Reading a minibinder's interface with dihydroneopterin aldolase

The starting design is a helical minibinder of 92 residues. It lays its fourth helix across strands of bacterial 7,8-dihydroneopterin aldolase, with its tail reaching a neighboring target helix.

Target: MDKIFIRELALRCIIGIYPEERREKQDIVINVEMHVDLRKAGRSDDLNDTVDYKSIKKAILKLVENSGFQLIESLAEKIADIALANEKVQQVVVTIDKPGALRFAKASAVEITRKRS

Starting binder: MSEAEKLIEEIDEVKRMVERYAREKGMSELSEEVLEVLSKMKEYVKEGMEEDDPELEKEAERIIKEVKDSDFEPEFRGRLHFDLRYFATRLF

Computed backbone of the complex, before any changes:
Amino acid sequence: MDKIFIRELALRCIIGIYPEERREKQDIVINVEMHVDLRKAGRSDDLNDTVDYKSIKKAILKLVENSGFQLIESLAEKIADIALANEKVQQVVVTIDKPGALRFAKASAVEITRKRS
Amino acid sequence: MSEAEKLIEEIDEVKRMVERYAREKGMSELSEEVLEVLSKMKEYVKEGMEEDDPELEKEAERIIKEVKDSDFEPEFRGRLHFDLRYFATRLF
């Protein structure tokens, strides 16, 4: 299936369980991969036939700016819900990275896949 | 404090970080361009971001790439690169 990507959203939010994590926003990077049939939009050149990914980006920004989840998984679920609210999106892959201290072994990253039910 | 005021404050913090780096390491052409772009971003936020500004968006994209590929010290480069991407994400 064809795909639309929102790549490398550089954002900040409160995320995690440790006291310092509850007090200070952390950098995160979000990637959203939406599975959508693009054949109609490609033939028509009509904006109404594709996914309004700018609107989806804006909704993600608003969610993240107002969020304070303990788990990255919970944030990823809400982002997936935003993408899937668009009827054309059949499946979404959401990746969230915490690009923390460089050489540390703990890569705090989550990737989830959700399908339209 | 409004979201615009918070964003303006964040931009000013990054400008001060760049200015501090330049005092310690010398002002480069790239440092001057970064400060200019940050000032334009600040003004765009102050004006309400009601209309798209594709020229500022292109300028931001260019500066982000130049910072990534620069000879700035790695810790400063990484911090600045992310901050510029963060502002671009919020503005464009």

Binder F82, Y86 and T89 cover the stretch from target L9 to R12, and T89 hydrogen-bonds to the backbone of target A10. Salt bridges surround them: binder R79 to target D27, binder E10 and D83 to target R12, binder R85 to target E8, and binder R90 to target E65.

All structures and effects here come from comparing computed models, and none is measured. Each variant is built on and judged against the incumbent, the best design so far. Edits always refer to the binder.

What do F82H and R90H do, given that F82 rests on target A10 and D27 and R90 pairs with target E65?

Prediction: The pair is harmful. H82 keeps the same neighbors, while H90 trades the salt bridge for a hydrogen bond. A smaller, more polar ring may cover target A10 less well, though the edits are not separated.

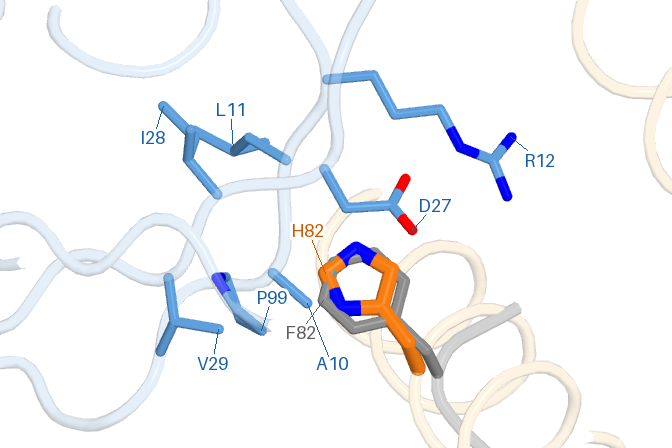
F82H near target A10, D27 and V29, with the old side chain gray, the new one orange and target residues blue. In every panel, a dashed line is a polar contact in that particular model; some don't hold up in repeat predictions, and the text doesn't count them.

How does the design take R85V, Y86I, T89F and F92D? The old residues line target E8 through R12, and the backbones of T89 and F92 bond to target K57.

Prediction: The complex is greatly destabilized, with no reliable placement of the binder. Losing a salt bridge and an aromatic ring while crowding the threonine's site is probably too much.

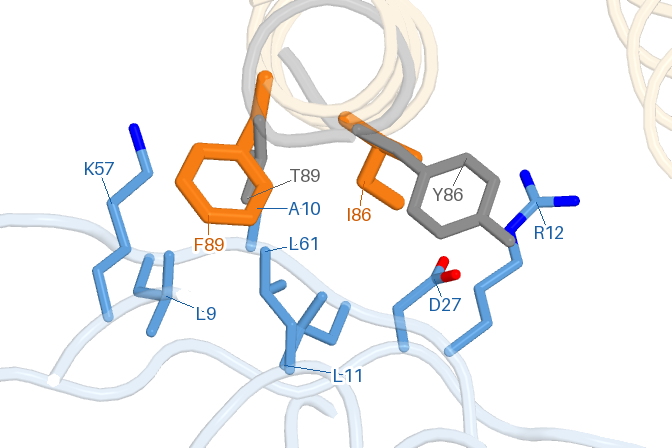
T89F and Y86I beside target L9, A10, L11 and R12.

What about R90H with F92W, where R90 pairs with target E65 and the backbone of F92 bonds to target K57?

Prediction: This is expected to be a stronger binder, and it becomes the incumbent. H90 hydrogen-bonds to target E65 and W92 keeps the backbone bond. Y86 gains target A10 and T89 gains target L61, suggesting a snugger fit. Since R90H appears here too, F82H looks the likelier cause of the earlier loss.

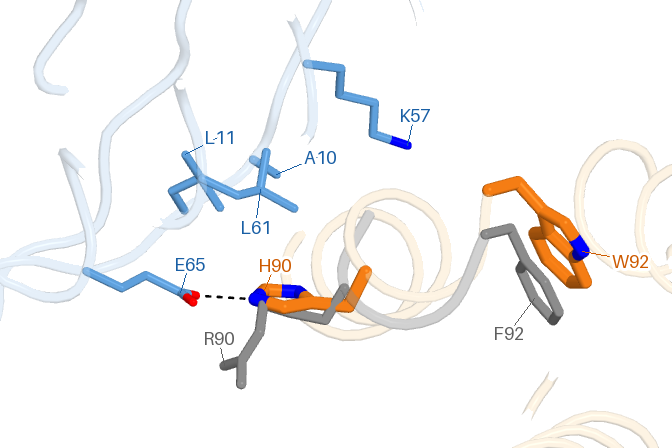
R90H and F92W near target K57, L61 and E65.

E75 has no steady partner, and Y86 covers target A10, L11 and R12. What follows from E75H and Y86E?

Prediction: They destabilize the complex. H75 makes no contact. E86 pairs with target R12 but leaves target L11, and D83 loses its own bridge to that arginine. The variant seems to give up hydrophobic cover merely to swap one salt bridge for another.

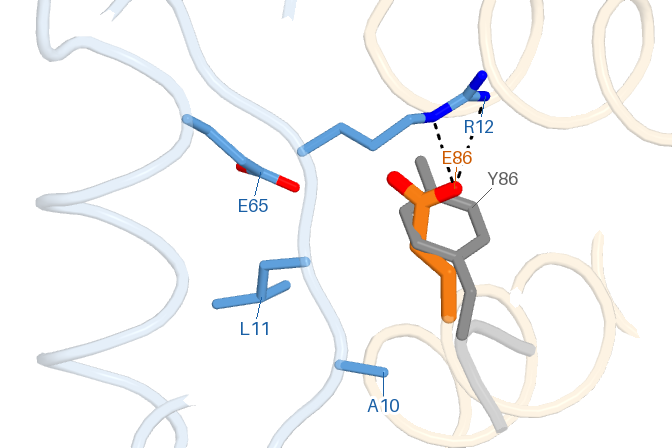
Y86E next to target A10, L11 and R12.

How do D52V, P74W and R85H fare, when D52 and P74 lack steady contacts and R85 only grazes target E8 and A10 in this incumbent?

Prediction: A weaker binder is expected. H85 hydrogen-bonds to target E8, and the other two remain out of contact. The contacts offer no clear explanation, although a positive charge near that glutamate is lost.

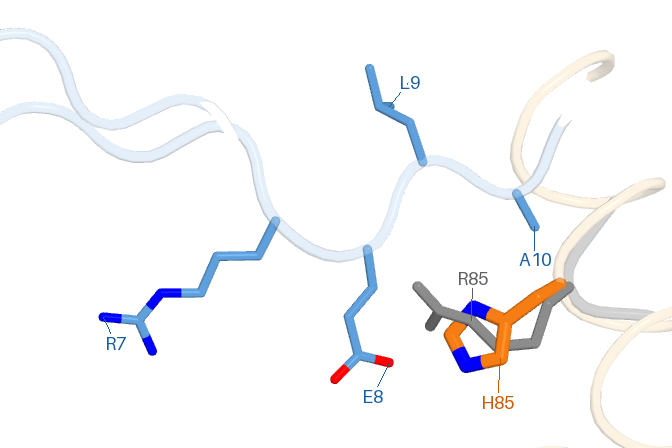
R85H near target E8 and A10.

F82 sits on target A10, R12 and D27, and R85 lies lightly against target E8 and A10. What comes of F82L and R85P?

Prediction: The combination is very harmful. L82 retains only target D27, and P85 just brushes target A10. Leucine offers less surface than the ring, and proline probably distorts the binding helix.

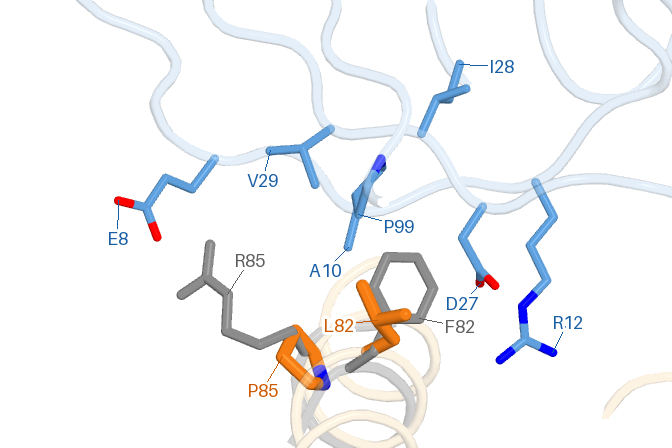
F82L and R85P facing target E8, A10, R12 and D27.

E3, D53, G78 and H81 have no steady hold on the target. What happens with E3R, D53F, G78Y and H81W?

Prediction: Together they stabilize the complex and are carried forward. R3 pairs with target E65, Y78 lies on target P99, and W81 meets target E8 and V29. F53 touches no target residue, while binder K68 gains a bridge to target E8. Broader aromatic cover and a complementary charge plausibly share the credit.

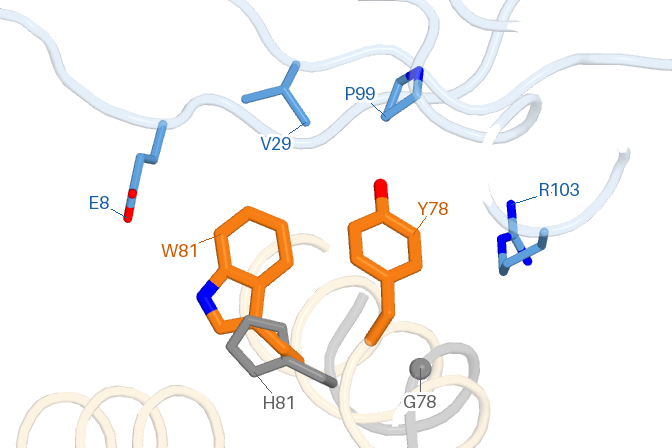
G78Y and H81W near target E8, V29 and P99.

What is the effect of E10S, R79F, R85E and A88P? R79 and R85 pair with target D27 and E8, while E10 and A88 skim target R12 and K57, respectively.

Prediction: A much weaker binder is expected, and the model finds no dependable arrangement. Likely causes include two lost bridges, an acid facing target E8 and a proline within the helix.

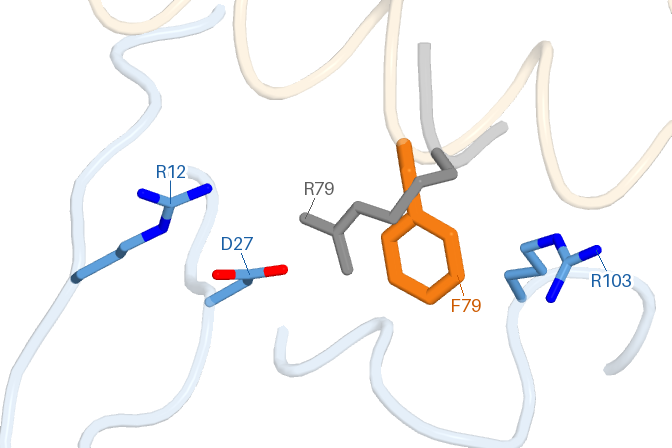
R79F near target R12 and D27.

R3 bridges to target E65, and both K68 and R85 bridge to target E8. How do R3F, K68L and R85Y compare?

Prediction: They strongly destabilize the complex. Y85 still lies against target E8 and A10, but all three bridges vanish, and W81 and F82 leave target V29. Bulk apparently cannot replace charge beside these acids.

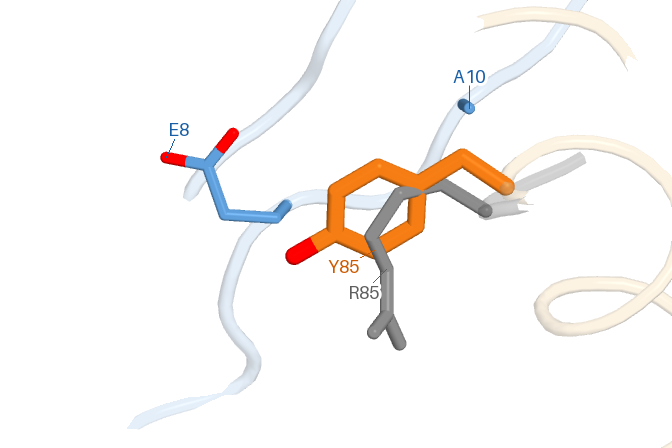
R85Y beside target E8 and A10.

Consider K6R, E75W and A88L. K6 is near the like-charged target K25, E75 has no steady partner, and A88 grazes target K57. What results?

Prediction: The set is helpful and gives a new incumbent, although none of the new side chains steadily touches the target. Binder E50 now pairs with target K54, Y78 hydrogen-bonds to target D27, and T89 packs against target A10. Some contacts go, including the bridge from K68 and the backbone bond from W92. The benefit may come indirectly, through a shift in seating.

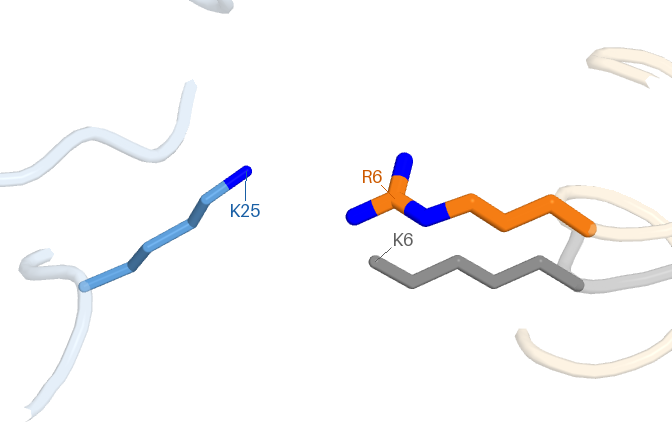
K6R near target K25.

M41 makes no steady contact, and W92 now leans on target Y53, K54 and K57. Do M41Y and W92N matter?

Prediction: They are harmless but bring no gain, so the incumbent stays. Y41 makes no contact and N92 only skims the two lysines, while binder K68 regains target E8. The terminal ring appears dispensable in this setting.

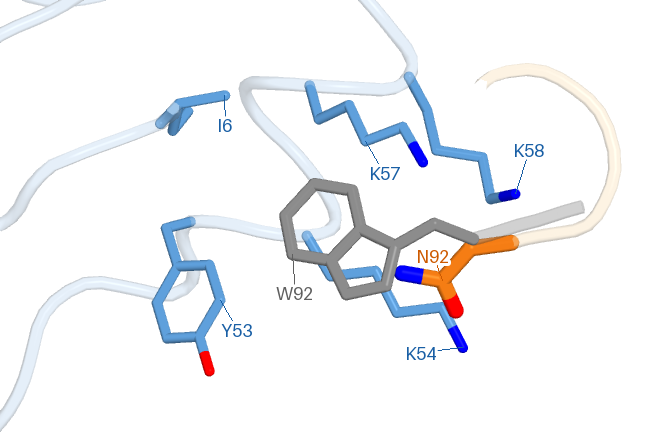
W92N near target Y53, K54 and K57.

What do Y78Q, R85K and H90F bring? Y78 engages target D27 and P99, R85 engages target E8 and A10, and H90 hydrogen-bonds to target E65.

Prediction: Considerable harm. Q78 hardly reaches target P99, and K85 keeps its bridge but leaves target A10. F90 packs against target L11, L61 and E65 without a hydrogen bond. Its added hydrophobic contact seems unable to repay the lost polar bonds and tyrosine cover.

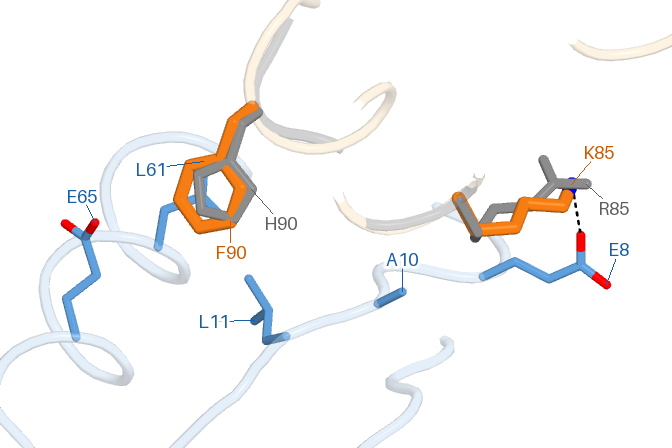
H90F and R85K near target E8, L11, L61 and E65.

W75 and L88 lack steady contacts, H90 bonds to target E65, and W92 rests against target Y53, K54 and K57. Where do W75E, L88A, H90Q and W92F lead?

Prediction: To a weaker binder. E75 gains a bridge to target R103, but A88, Q90 and F92 make only glancing contacts. The links from binder E50 to target K54 and from Y78 to target D27 also go, so a looser fit may outweigh the new pairing.

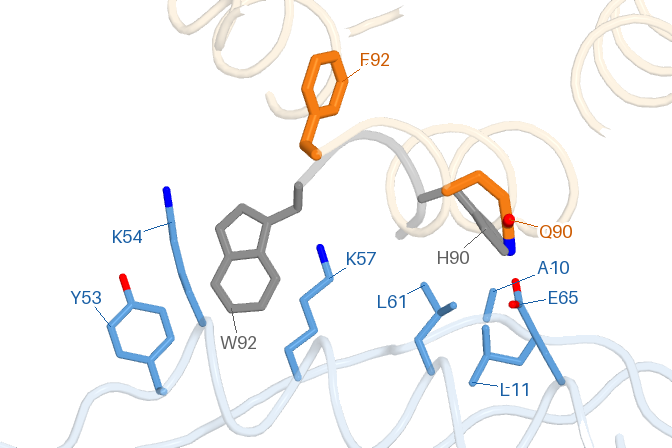
W92F and H90Q near target K57, L61 and E65.

E10 brushes target R12, while R79 sits near that arginine and pairs with target D27. What is the effect of E10R and R79Q?

Prediction: The complex is sharply destabilized. R10 brings positive charge up to target R12, Q79 forms no bridge, and Y78 loses its bond to target D27. Both edits plausibly spoil the charge match.

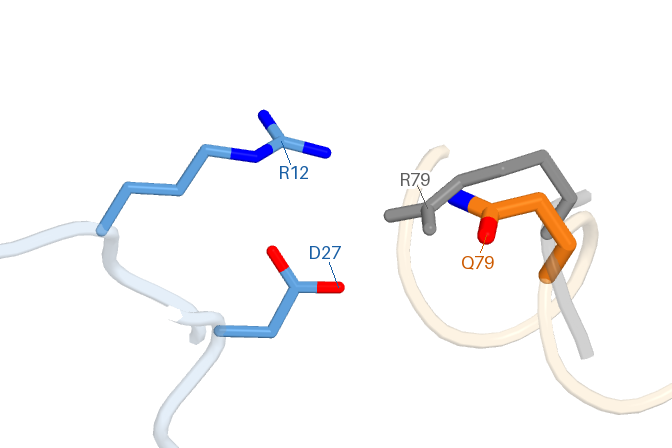
R79Q beside target R12 and D27.

How about P74D, Y78G and L91S, when only Y78 has steady partners, target D27 and P99?

Prediction: This should be a far weaker binder, and it cannot be placed with confidence. Glycine removes the ring and its hydroxyl. Earlier incumbents manage with G78, however, so the other edits may contribute, perhaps by unsettling the fold.

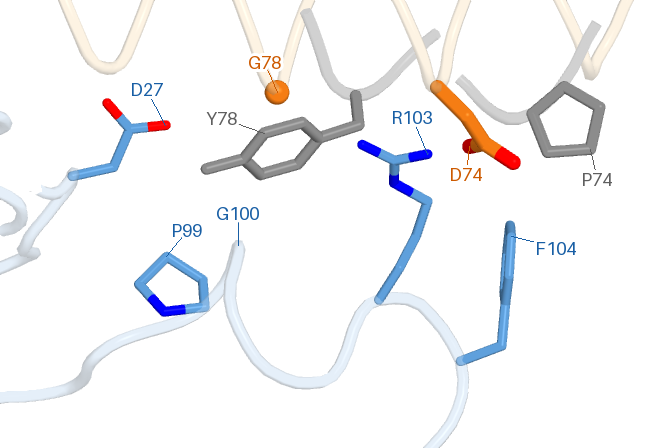
Y78G and P74D laid onto the incumbent's pose, near target D27, P99 and R103.

R3, R79 and R85 pair with target E65, D27 and E8, and F82 covers target A10, R12, D27 and V29. What follows R3A, R79K, F82Y and R85D?

Prediction: The edits are severely harmful, leaving no trustworthy pose. Aspartate would repel target E8, alanine cannot form a bridge, and the added hydroxyl may fit poorly at the center.

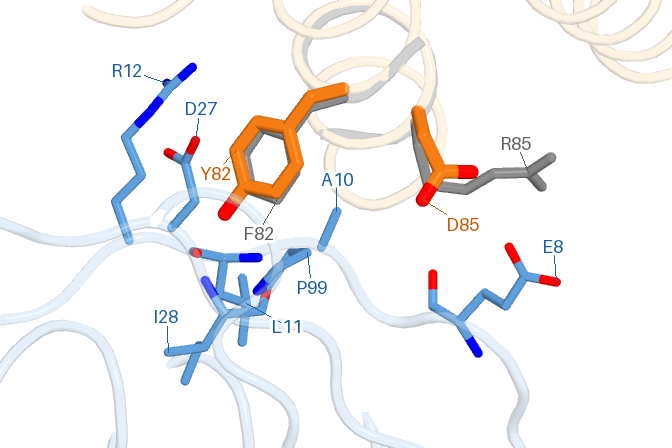
F82Y and R85D laid onto the incumbent's pose, near target E8, A10 and D27.

What do E50K, P74T, Y86K and H90A do? E50 pairs with target K54, P74 has no partner, Y86 covers target A10 through R12, and H90 bonds to target E65.

Prediction: They destabilize the complex so much that its geometry is uncertain. Both new lysines would face positive target residues, which probably compounds the loss of two contacting rings.

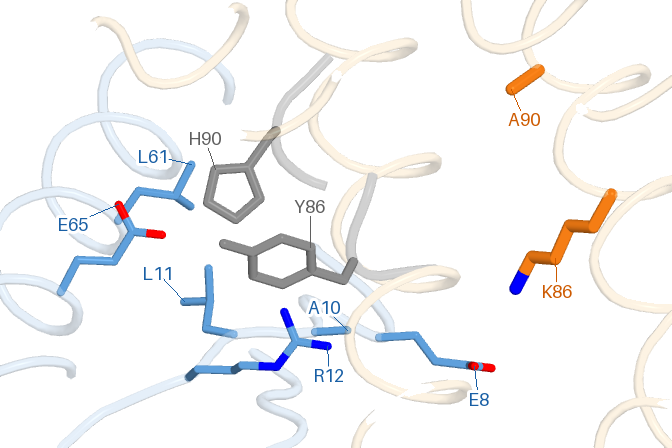
Y86K and H90A laid onto the incumbent's pose, near target L11, R12 and E65.

W75 has no partner, R79 and R85 pair with target D27 and E8, and W92 meets target Y53, K54 and K57. How do W75E, R79K, R85S and W92Q fare?

Prediction: A weaker binder is expected. E75 pairs with target R103 and K79 preserves the bridge to target D27, but S85 and Q92 make little contact. Serine's failure to reach target E8 is a plausible cost, among several.

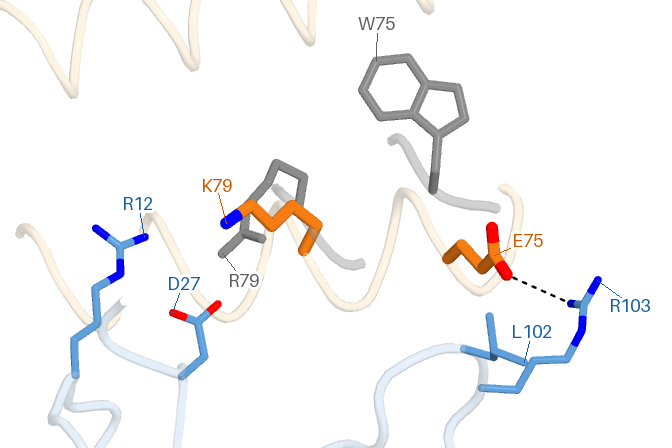
R79K and W75E near target R12, D27 and R103.

P74 lacks a partner, D83 pairs with target R12, and R85 pairs with target E8. What comes of P74A, D83L and R85G?

Prediction: The result is very harmful, with no settled binding arrangement. Two bridging side chains are removed, and glycine may also loosen the helix.

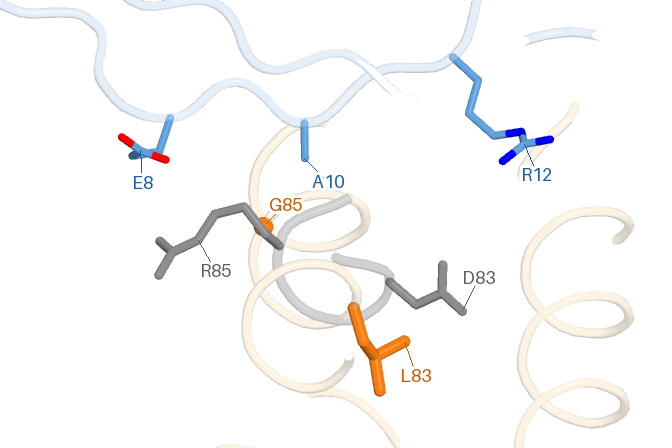
R85G and D83L near target E8, A10 and R12.

The best design overall is the incumbent carrying E3R, K6R, D53F, E75W, G78Y, H81W, A88L, R90H and F92W. Its interface is modelled confidently, and it is expected to be a much stronger binder than the start.

Final binder: MSRAERLIEEIDEVKRMVERYAREKGMSELSEEVLEVLSKMKEYVKEGMEEDFPELEKEAERIIKEVKDSDFEPWFRYRLWFDLRYFLTHLW

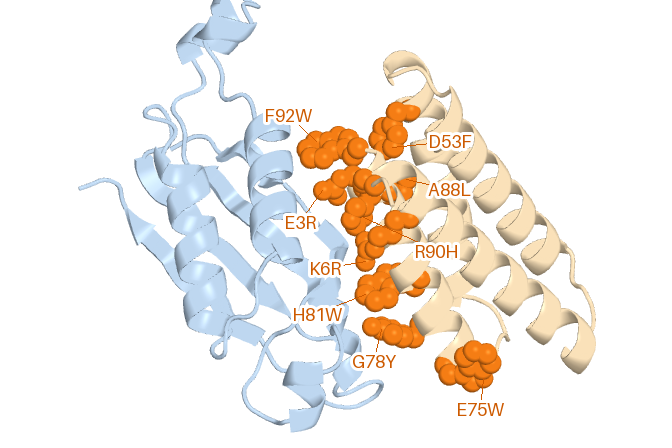
The final complex, with the target pale blue, the binder pale orange and side chains that differ from the start as orange spheres.

Although every variant combines edits, the predictions favor a consistent pattern. At the center, they favor binder F82 and Y86 over the strand around target A10, with a small threonine at 89 bonding to its backbone. Aromatics at binder 78 and 81 extend the cover to target P99 and V29.

Around that core, they favor arginines at binder 3, 79 and 85 for target E65, D27 and E8, acids at binder 83 and 50 for target R12 and K54, and histidine at 90 bonding to target E65. Binder position 92 appears more forgiving. The predictions argue against shrinking the central rings, adding charges that repel the target, trading salt bridges for bulk, and putting proline or glycine into the contacting turns of the fourth helix.